# Antibody variants against a SnoaL-like domain-containing protein

The target is a SnoaL-like domain-containing protein from Microbacteriaceae: MIDIESWIAGYEKAWATDDAADVAALFTEDAEYFTAPHRDAITPRDAIVEWWLAEEEPADPTFAWGLVALTEETAVVEARTVYPGDRTYLTLWVIRFAPDGRARSFTEWFMEEPAESVS

Starting antibody Fv (VH and VL, each numbered sequentially): VH: QVQLVQSGAEVKKPGSSVKVSCKASGYISGYLALSWVRQAPGQGLEYLGIIDTLFDYTNYNEKFKGRVTITADKSTSTAYMELSSLRSEDTAVYYCARALIDRYTGRYSIAVWGQGTMVTVSS VL: DVVMTQSPLSLPVTLGQPASISCRSSQSNPYYNPNSYLYWFQQRPGQSPRRLIYKGSKLDSGVPDRFSGSGSGTDFTLKISRVEAEDVGVYYCMQNLQTPPTFGQGTKLEIK

Modelled complex:
Amino acid sequence: MIDIESWIAGYEKAWATDDAADVAALFTEDAEYFTAPHRDAITPRDAIVEWWLAEEEPADPTFAWGLVALTEETAVVEARTVYPGDRTYLTLWVIRFAPDGRARSFTEWFMEEPAESVS
Amino acid sequence: QVQLVQSGAEVKKPGSSVKVSCKASGYISGYLALSWVRQAPGQGLEYLGIIDTLFDYTNYNEKFKGRVTITADKSTSTAYMELSSLRSEDTAVYYCARALIDRYTGRYSIAVWGQGTMVTVSS
Amino acid sequence: DVVMTQSPLSLPVTLGQPASISCRSSQSNPYYNPNSYLYWFQQRPGQSPRRLIYKGSKLDSGVPDRFSGSGSGTDFTLKISRVEAEDVGVYYCMQNLQTPPTFGQGTKLEIK
């Protein structure tokens, strides 16, 4: 049985720590990570870890999420990520799991909320 | 803490080519993403292009397409920029700089810079 | 290509006084906050450029908080609240909203 709350907590931990082991713990060795549905996969796990640690984002994002659908192997999660004073993203995550509870596929569908003017 | 060390200064004749190297340290897995920028004496900065070995991606400023080639050797964590058909106007300091990707936009920032490589083109 | 226009090109400032450098983009994008794609670099005499501000307003590691960046639409500003001797150099804005990334022509900051 997929424990989606535990997996998302692990994702949030990896996001906060930027620790290679925390990132690696989320994925199977052959996992595919899609930062958008139309982009090439980041694969395998070692590449996902390298990308995660080499990405640049604004500080202190807030993250809120809710489960949309859950099957034996697949979770669909909707989420909102706020970069304070910068950008907000509404996202849909499609996560496919291996029997051991690690993700073998992760796809982020995202939309940027229109920003208000900043001065 | 990525650090970038470039090859030494070069003096070239018009019509020849130059190949500048940029060795990176501090990457975890040997993948690298580097942009190239030049600065003619007393002038501003001009973007040449990028390589990202994680995505097997290169892109060139159209102004230099056909004359610039950017490659990398992951086993040595080294990128190369080759500029062909050199002219006196190509006299400049050539920089490599770390490129960091934004997961949403797919665009690259420019972060830490190498020390620069002076290329002088004179007859 | 997006043209980034800086003003002034030469900025003499009395030590300890504020300085302000403007950067204007030839294009805007209604779908994205353009400030999020703006960067500032400092090049001290004889040195490589150093990133000061990324994504419009974020200070890079080790950059003093007397530097700040802001902007909206096509108009962007780098401010130094109190100029110090070490701030002498050329300052460049850069956009990466549209390919290729492009730089302003530079603003040379000097102490009067």

Nothing here comes from measurement; every structure and outcome is a prediction.

## The CDR-H2 contact patch

VH F55 rests against target I42 and W51. Claim: the VH F55T variant is a better predicted binder than the starting template. Agree or disagree?

Disagree; it is predicted to bind worse. T55 makes no lasting target contact, probably because threonine is too short to reach this hydrophobic pair.

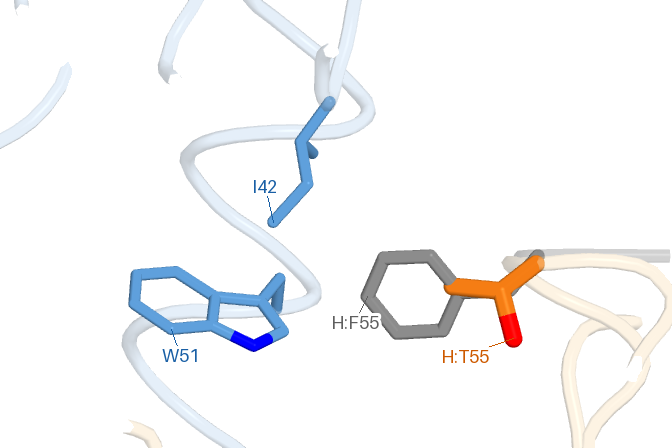
VH F55T beside target I42 and W51, with the old side chain gray, the new one orange and target residues blue. In every panel, a dashed line is a polar contact in that particular model; the text counts only contacts that most of the models share.

VH F55I replaces the same ring with a branched hydrocarbon. Does it improve predicted binding, or is it a liability?

It is a predicted liability. I55 only grazes target D40 and I42, and VH Y104 loses its hydrogen bond to target E108. Hydrophobicity seems insufficient without the ring's reach.

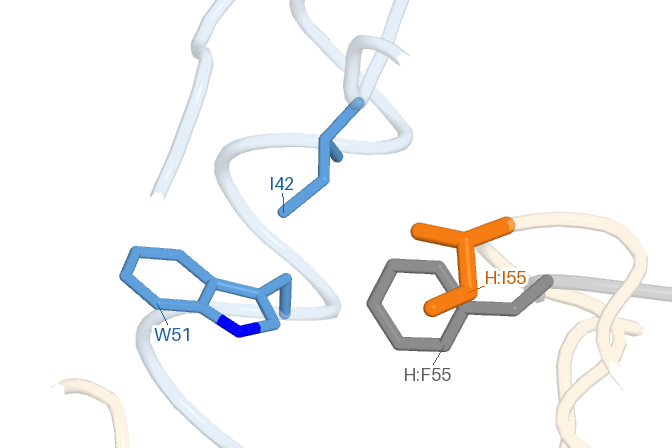
VH F55I beside target I42 and W51.

## The light-chain loops and the flanks of CDR-H3

VL Y32 lies against target E112. Would one anticipate the VL Y32R variant to bind less well than the template?

No; better binding is predicted, and this becomes the template. R32 forms a salt bridge with E112, which plausibly outweighs repulsion from nearby target R87. VH L54 also gains contact with target I42.

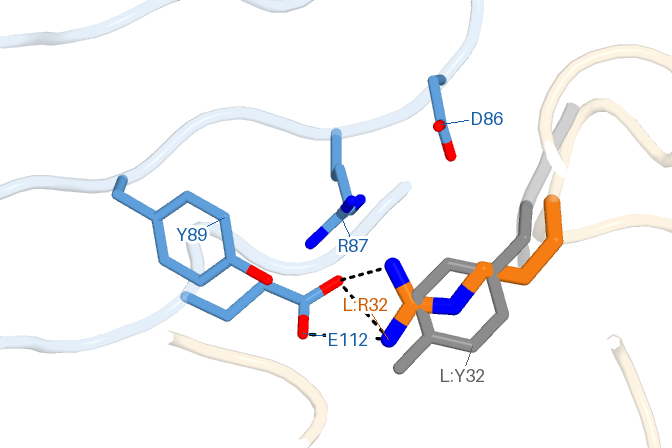
Overlay of VL Y32R near target D86, R87, Y89 and E112.

VH R98, at the base of CDR-H3, only brushes target L53 and A54. Rate VH R98Y: helps, hurts, or neutral?

It hurts predicted binding badly. The complex cannot be modelled reliably, so contacts offer no explanation. The arginine may support the loop's shape.

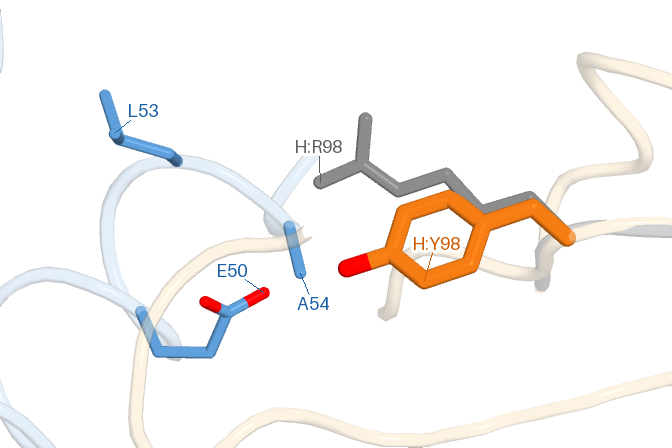
Overlay of VH R98Y near target E50, L53 and A54.

VL Y37, in CDR-L1, has no consistent target contact. Does VL Y37K hurt predicted binding?

Yes, the predicted loss is large, and no dependable binding arrangement emerges. Contacts do not explain this; perhaps the ring braces neighboring loops.

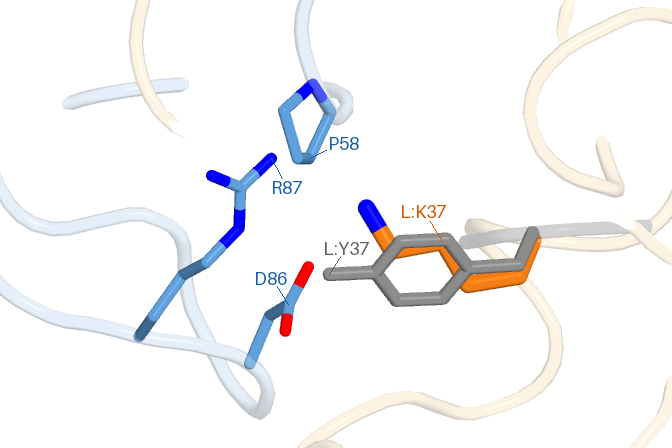
Overlay of VL Y37K near target P58, D86 and R87.

VH Y27 leans on target E50, while VH T105 skims target R87 and Y89. Claim: VH Y27R+T105V is a better predicted binder than the template. Agree or disagree?

Disagree; computed binding is weaker. V105 settles against R87, but R27 leaves E50 and scarcely reaches target L53. Lost aromatic packing may be the cost, though neither substitution is tested alone.

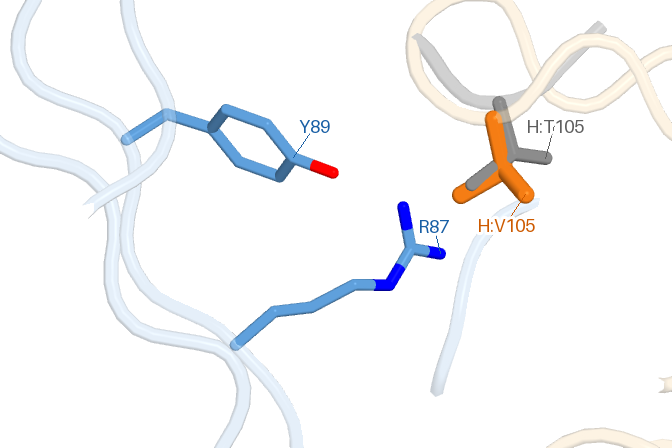
VH T105V beside target R87 and Y89.

VL K58, in CDR-L2, touches target A59. Does VL K58N improve predicted binding, or is it a liability?

It improves predicted binding and joins the template. N58 contacts target P58 and hydrogen-bonds to the A59 backbone, although VH R103 loses a backbone hydrogen bond to target E55. A short amide seems well suited to this loop's exposed backbone.

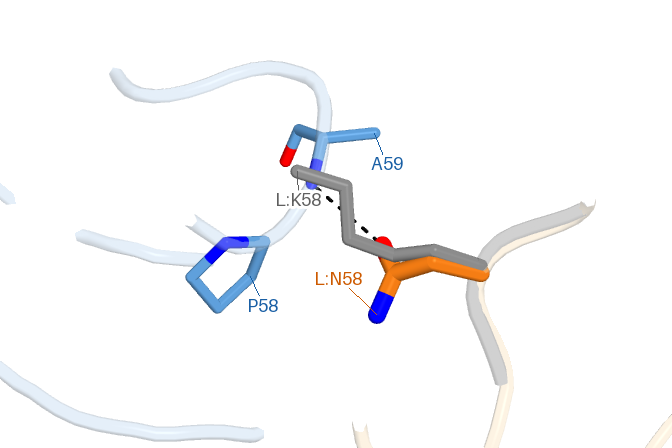
Overlay of VL K58N near target P58 and A59.

## CDR-H3 and the acidic target loops

VH R103 hydrogen-bonds to target Y11, Y33 and R39, lies against W51, and forms salt bridges with E55 and E108. VH Y104 contacts target Y89 and F110 and hydrogen-bonds to R39 and E108. Would one anticipate weaker binding from VH R103I+Y104I?

Yes, far weaker binding is predicted, with no reliable placement on the target. Isoleucine cannot supply those polar side-chain interactions, a likely cause, but the two effects cannot be separated.

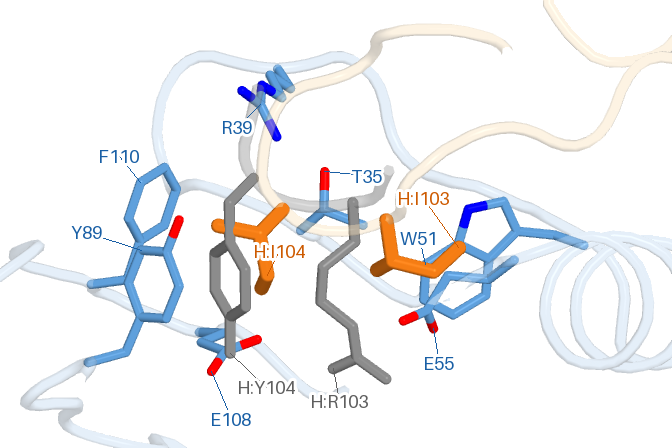
Overlay of VH R103I+Y104I near target T35, R39, W51, E55, Y89, E108 and F110.

In this template, VL R32 simply rests against target E112. VL K55 runs along target E56, E57 and P58, near the like-charged R87. Rate VL R32I+K55H: helps, hurts, or neutral?

Neutral in the prediction, so the template stays. I32 loses regular contact, and H55 keeps only P58. Relief of repulsion from R87 might offset the lost packing.

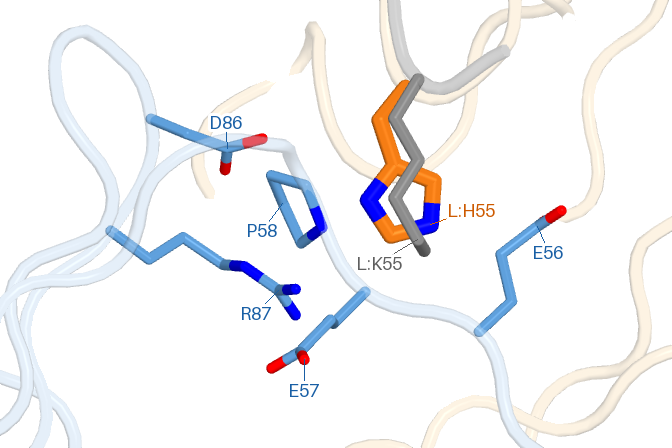
VL K55H beside target E56, E57, P58, D86 and R87.

VH L100 sits against target A54 and E56. Does VH L100V hurt predicted binding?

Yes, modelled binding weakens. V100 retains only E56, VH I101 loses its backbone pairing with E56, and VH L54 and F55 both leave target W51. The shorter side chain may change how the whole heavy chain sits, despite a new hydrogen bond from VL N33 to target D86.

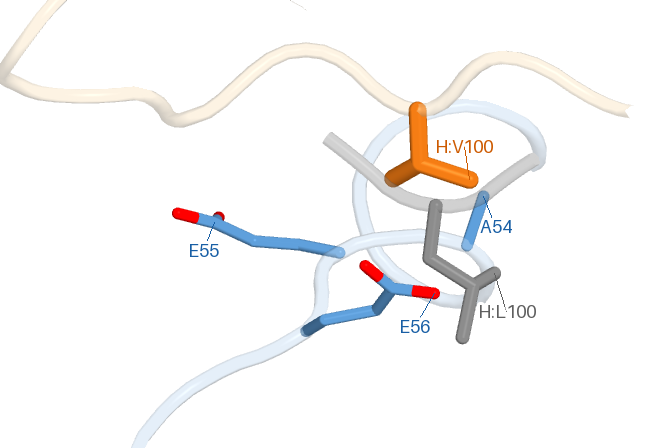
VH L100V beside target A54, E55 and E56.

VH R103 reaches target Y11, Y33, E55 and E108, while VL K55 lines target E56 through P58. Claim: VH R103M + VL K55H is a better predicted binder than the template. Agree or disagree?

Disagree; it is expected to bind worse. M103 fits against target T35, W51 and E55 but lacks arginine's side-chain hydrogen bonds and salt bridges. H55 keeps lysine's packing, while VL N58 loses its contacts. The missing polar network is a plausible cause, though not an isolated one.

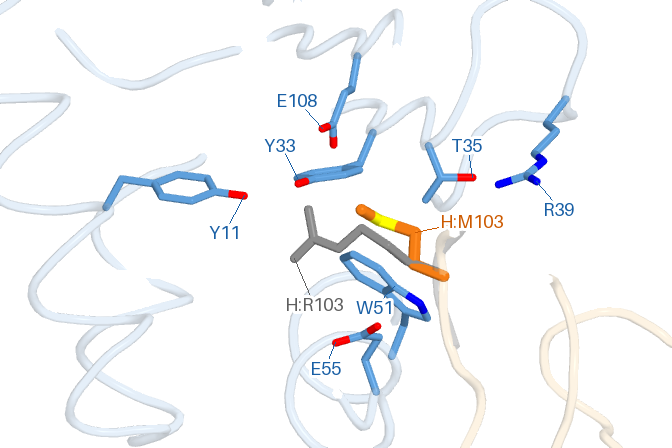
VH R103M among target Y11, Y33, T35, R39, W51, E55 and E108.

## CDR-H1 and the surface around target R87

VH I28 contacts target A20 and V49, with a backbone hydrogen bond to E50. VL Y31 hardly reaches target A115. Does VH I28L + VL Y31D improve predicted binding, or is it a liability?

It improves predicted binding, and both substitutions enter the template. L28 trades V49 for target L53. D31 forms a salt bridge with target R87 despite lying near the like-charged E112. VL S36 gains a hydrogen bond to R87, and VL R32 reaches A115. Helix packing, charge pairing or both could be responsible.

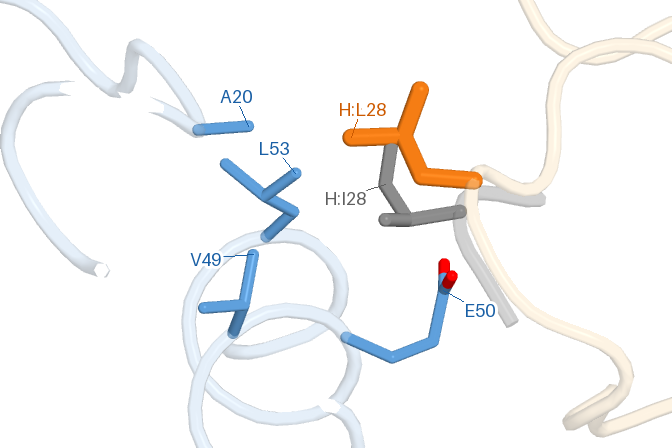
VH I28L beside target A20, V49, E50 and L53.

VL Y37 now grazes target R87, and VL K55 still lines target E56 through P58. Would one anticipate weaker binding from VL Y37W+K55L?

No, comparable binding is predicted, and the template is unchanged. W37 presses against R87, while L55 keeps E57 and P58. R87 switches its salt bridge from VL D31 to VH D102, so gains and losses may cancel.

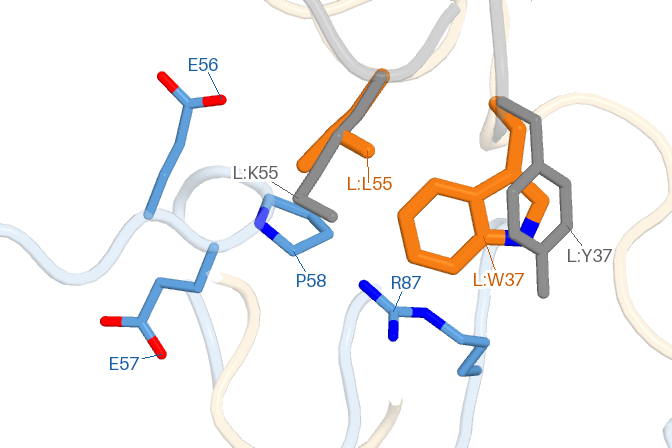
VL Y37W+K55L beside target E56, E57, P58 and R87.

## The CDR-H3 pocket and its charged surroundings

VH R103 hydrogen-bonds to target Y11 and Y33 and lies along W51 and E55. Rate VH R103N: helps, hurts, or neutral?

It hurts, with a large predicted loss. N103 keeps that packing, but its side chain bonds to target T35 and R39 instead. VH L28 and Y104 also lose backbone hydrogen bonds. Asparagine appears too short to reach the tyrosines.

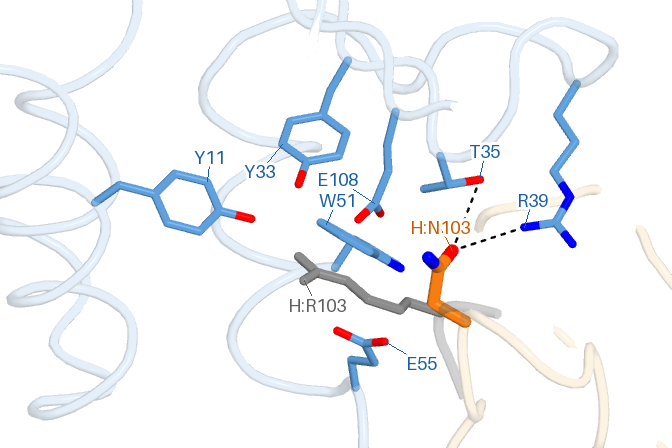
VH R103N among target Y11, Y33, T35, R39, W51, E55 and E108.

VH G106 lightly touches target R39. Framework residue VL Y54 rests on target E56 and hydrogen-bonds to the E57 backbone. Does VH G106D + VL Y54K hurt predicted binding?

Yes, computed binding is far worse. D106 forms a salt bridge with R39, and K54 with E56, so the new contacts do not explain the drop. Losing glycine's flexibility or tyrosine's ring and hydrogen bond may cost more than these charge pairs return.

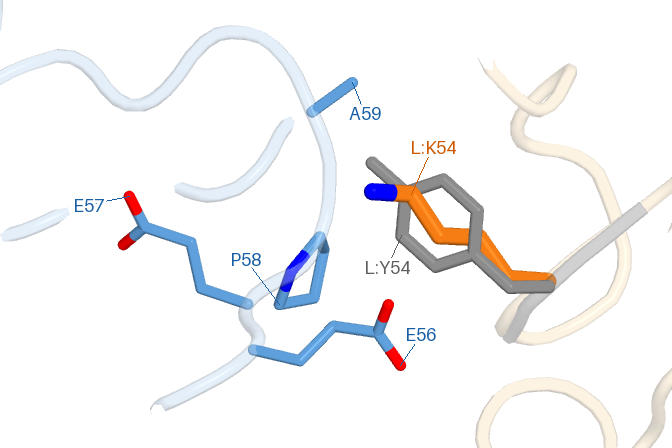
VL Y54K beside target E56, E57, P58 and A59.

VH R103H puts a polar ring where arginine reaches target Y11 and Y33. Claim: this variant is a better predicted binder than the template. Agree or disagree?

Disagree; it is predicted to bind worse. H103 contacts target T35 and W51 and hydrogen-bonds to E55 and E108, but misses both tyrosines. VL R32 also loses its salt bridge. Histidine seems to replace only part of arginine's role.

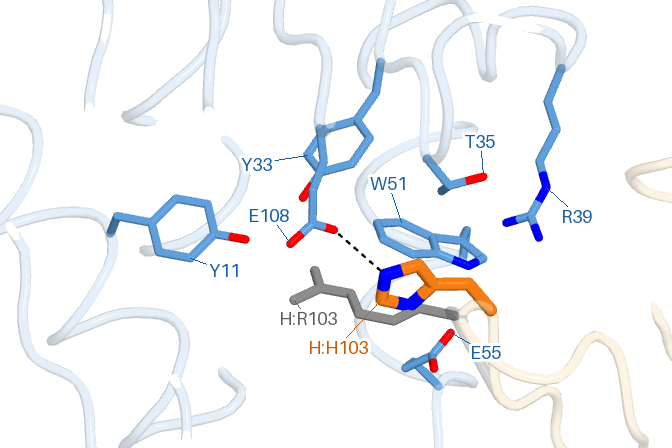
VH R103H among target Y11, Y33, T35, R39, W51, E55 and E108.

In the template, VL R32 forms a salt bridge with target E112 and touches A115. Does VL R32I alone improve predicted binding, or is it a liability?

It is a predicted liability. I32 makes no sustained contact, and VL D31 loses its salt bridge to target R87. The earlier VL R32I+K55H may have been neutral because that template had neither bridge to lose, or because H55 compensated.

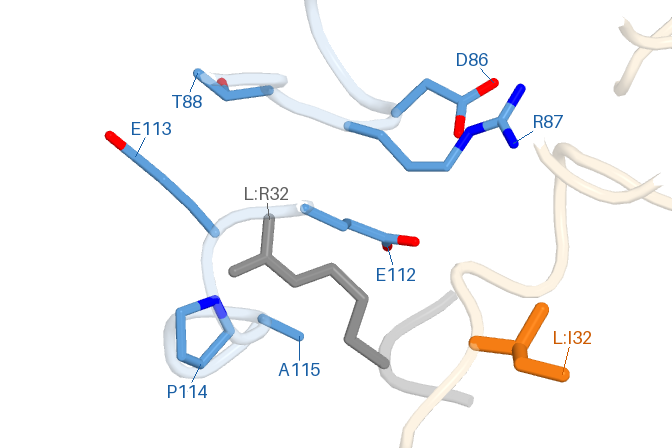
VL R32I beside target D86, R87, T88 and E112 through A115.

## The whole interface

The best design carries VH I28L and VL Y31D+Y32R+K58N. Its interface is confidently modelled, and it is predicted to bind far better than the start.

Its sequence: VH: QVQLVQSGAEVKKPGSSVKVSCKASGYLSGYLALSWVRQAPGQGLEYLGIIDTLFDYTNYNEKFKGRVTITADKSTSTAYMELSSLRSEDTAVYYCARALIDRYTGRYSIAVWGQGTMVTVSS VL: DVVMTQSPLSLPVTLGQPASISCRSSQSNPDRNPNSYLYWFQQRPGQSPRRLIYKGSNLDSGVPDRFSGSGSGTDFTLKISRVEAEDVGVYYCMQNLQTPPTFGQGTKLEIK

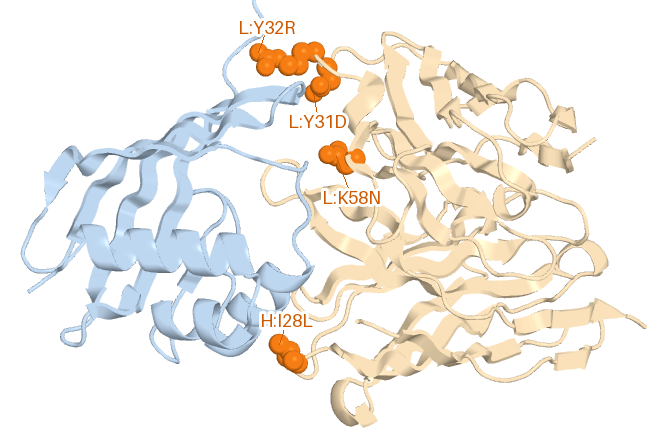
The final complex, with the target pale blue, the binder pale orange and side chains that differ from the start as orange spheres.

In the heavy chain, the predictions favor arginine at VH 103, long enough to reach target Y11 and Y33, beside VH Y104 bonded to target E108. They favor an aromatic ring at VH 55 against target I42 and W51, and leucine at VH 100 against target A54 and E56.

In the light chain, they favor arginine at VL 32 for target E112 and a short amide at VL 58 for the target A59 backbone. Aspartate at VL 31, facing target R87, and leucine at VH 28, facing the target's helices, are supported only as a pair.

The predictions argue against shortening VH 55, 100 or 103, and against assuming that an added salt bridge will repay the loss of a glycine or tyrosine. They also disfavor VH R98Y and VL Y37K: a position with little target contact is not necessarily free to change.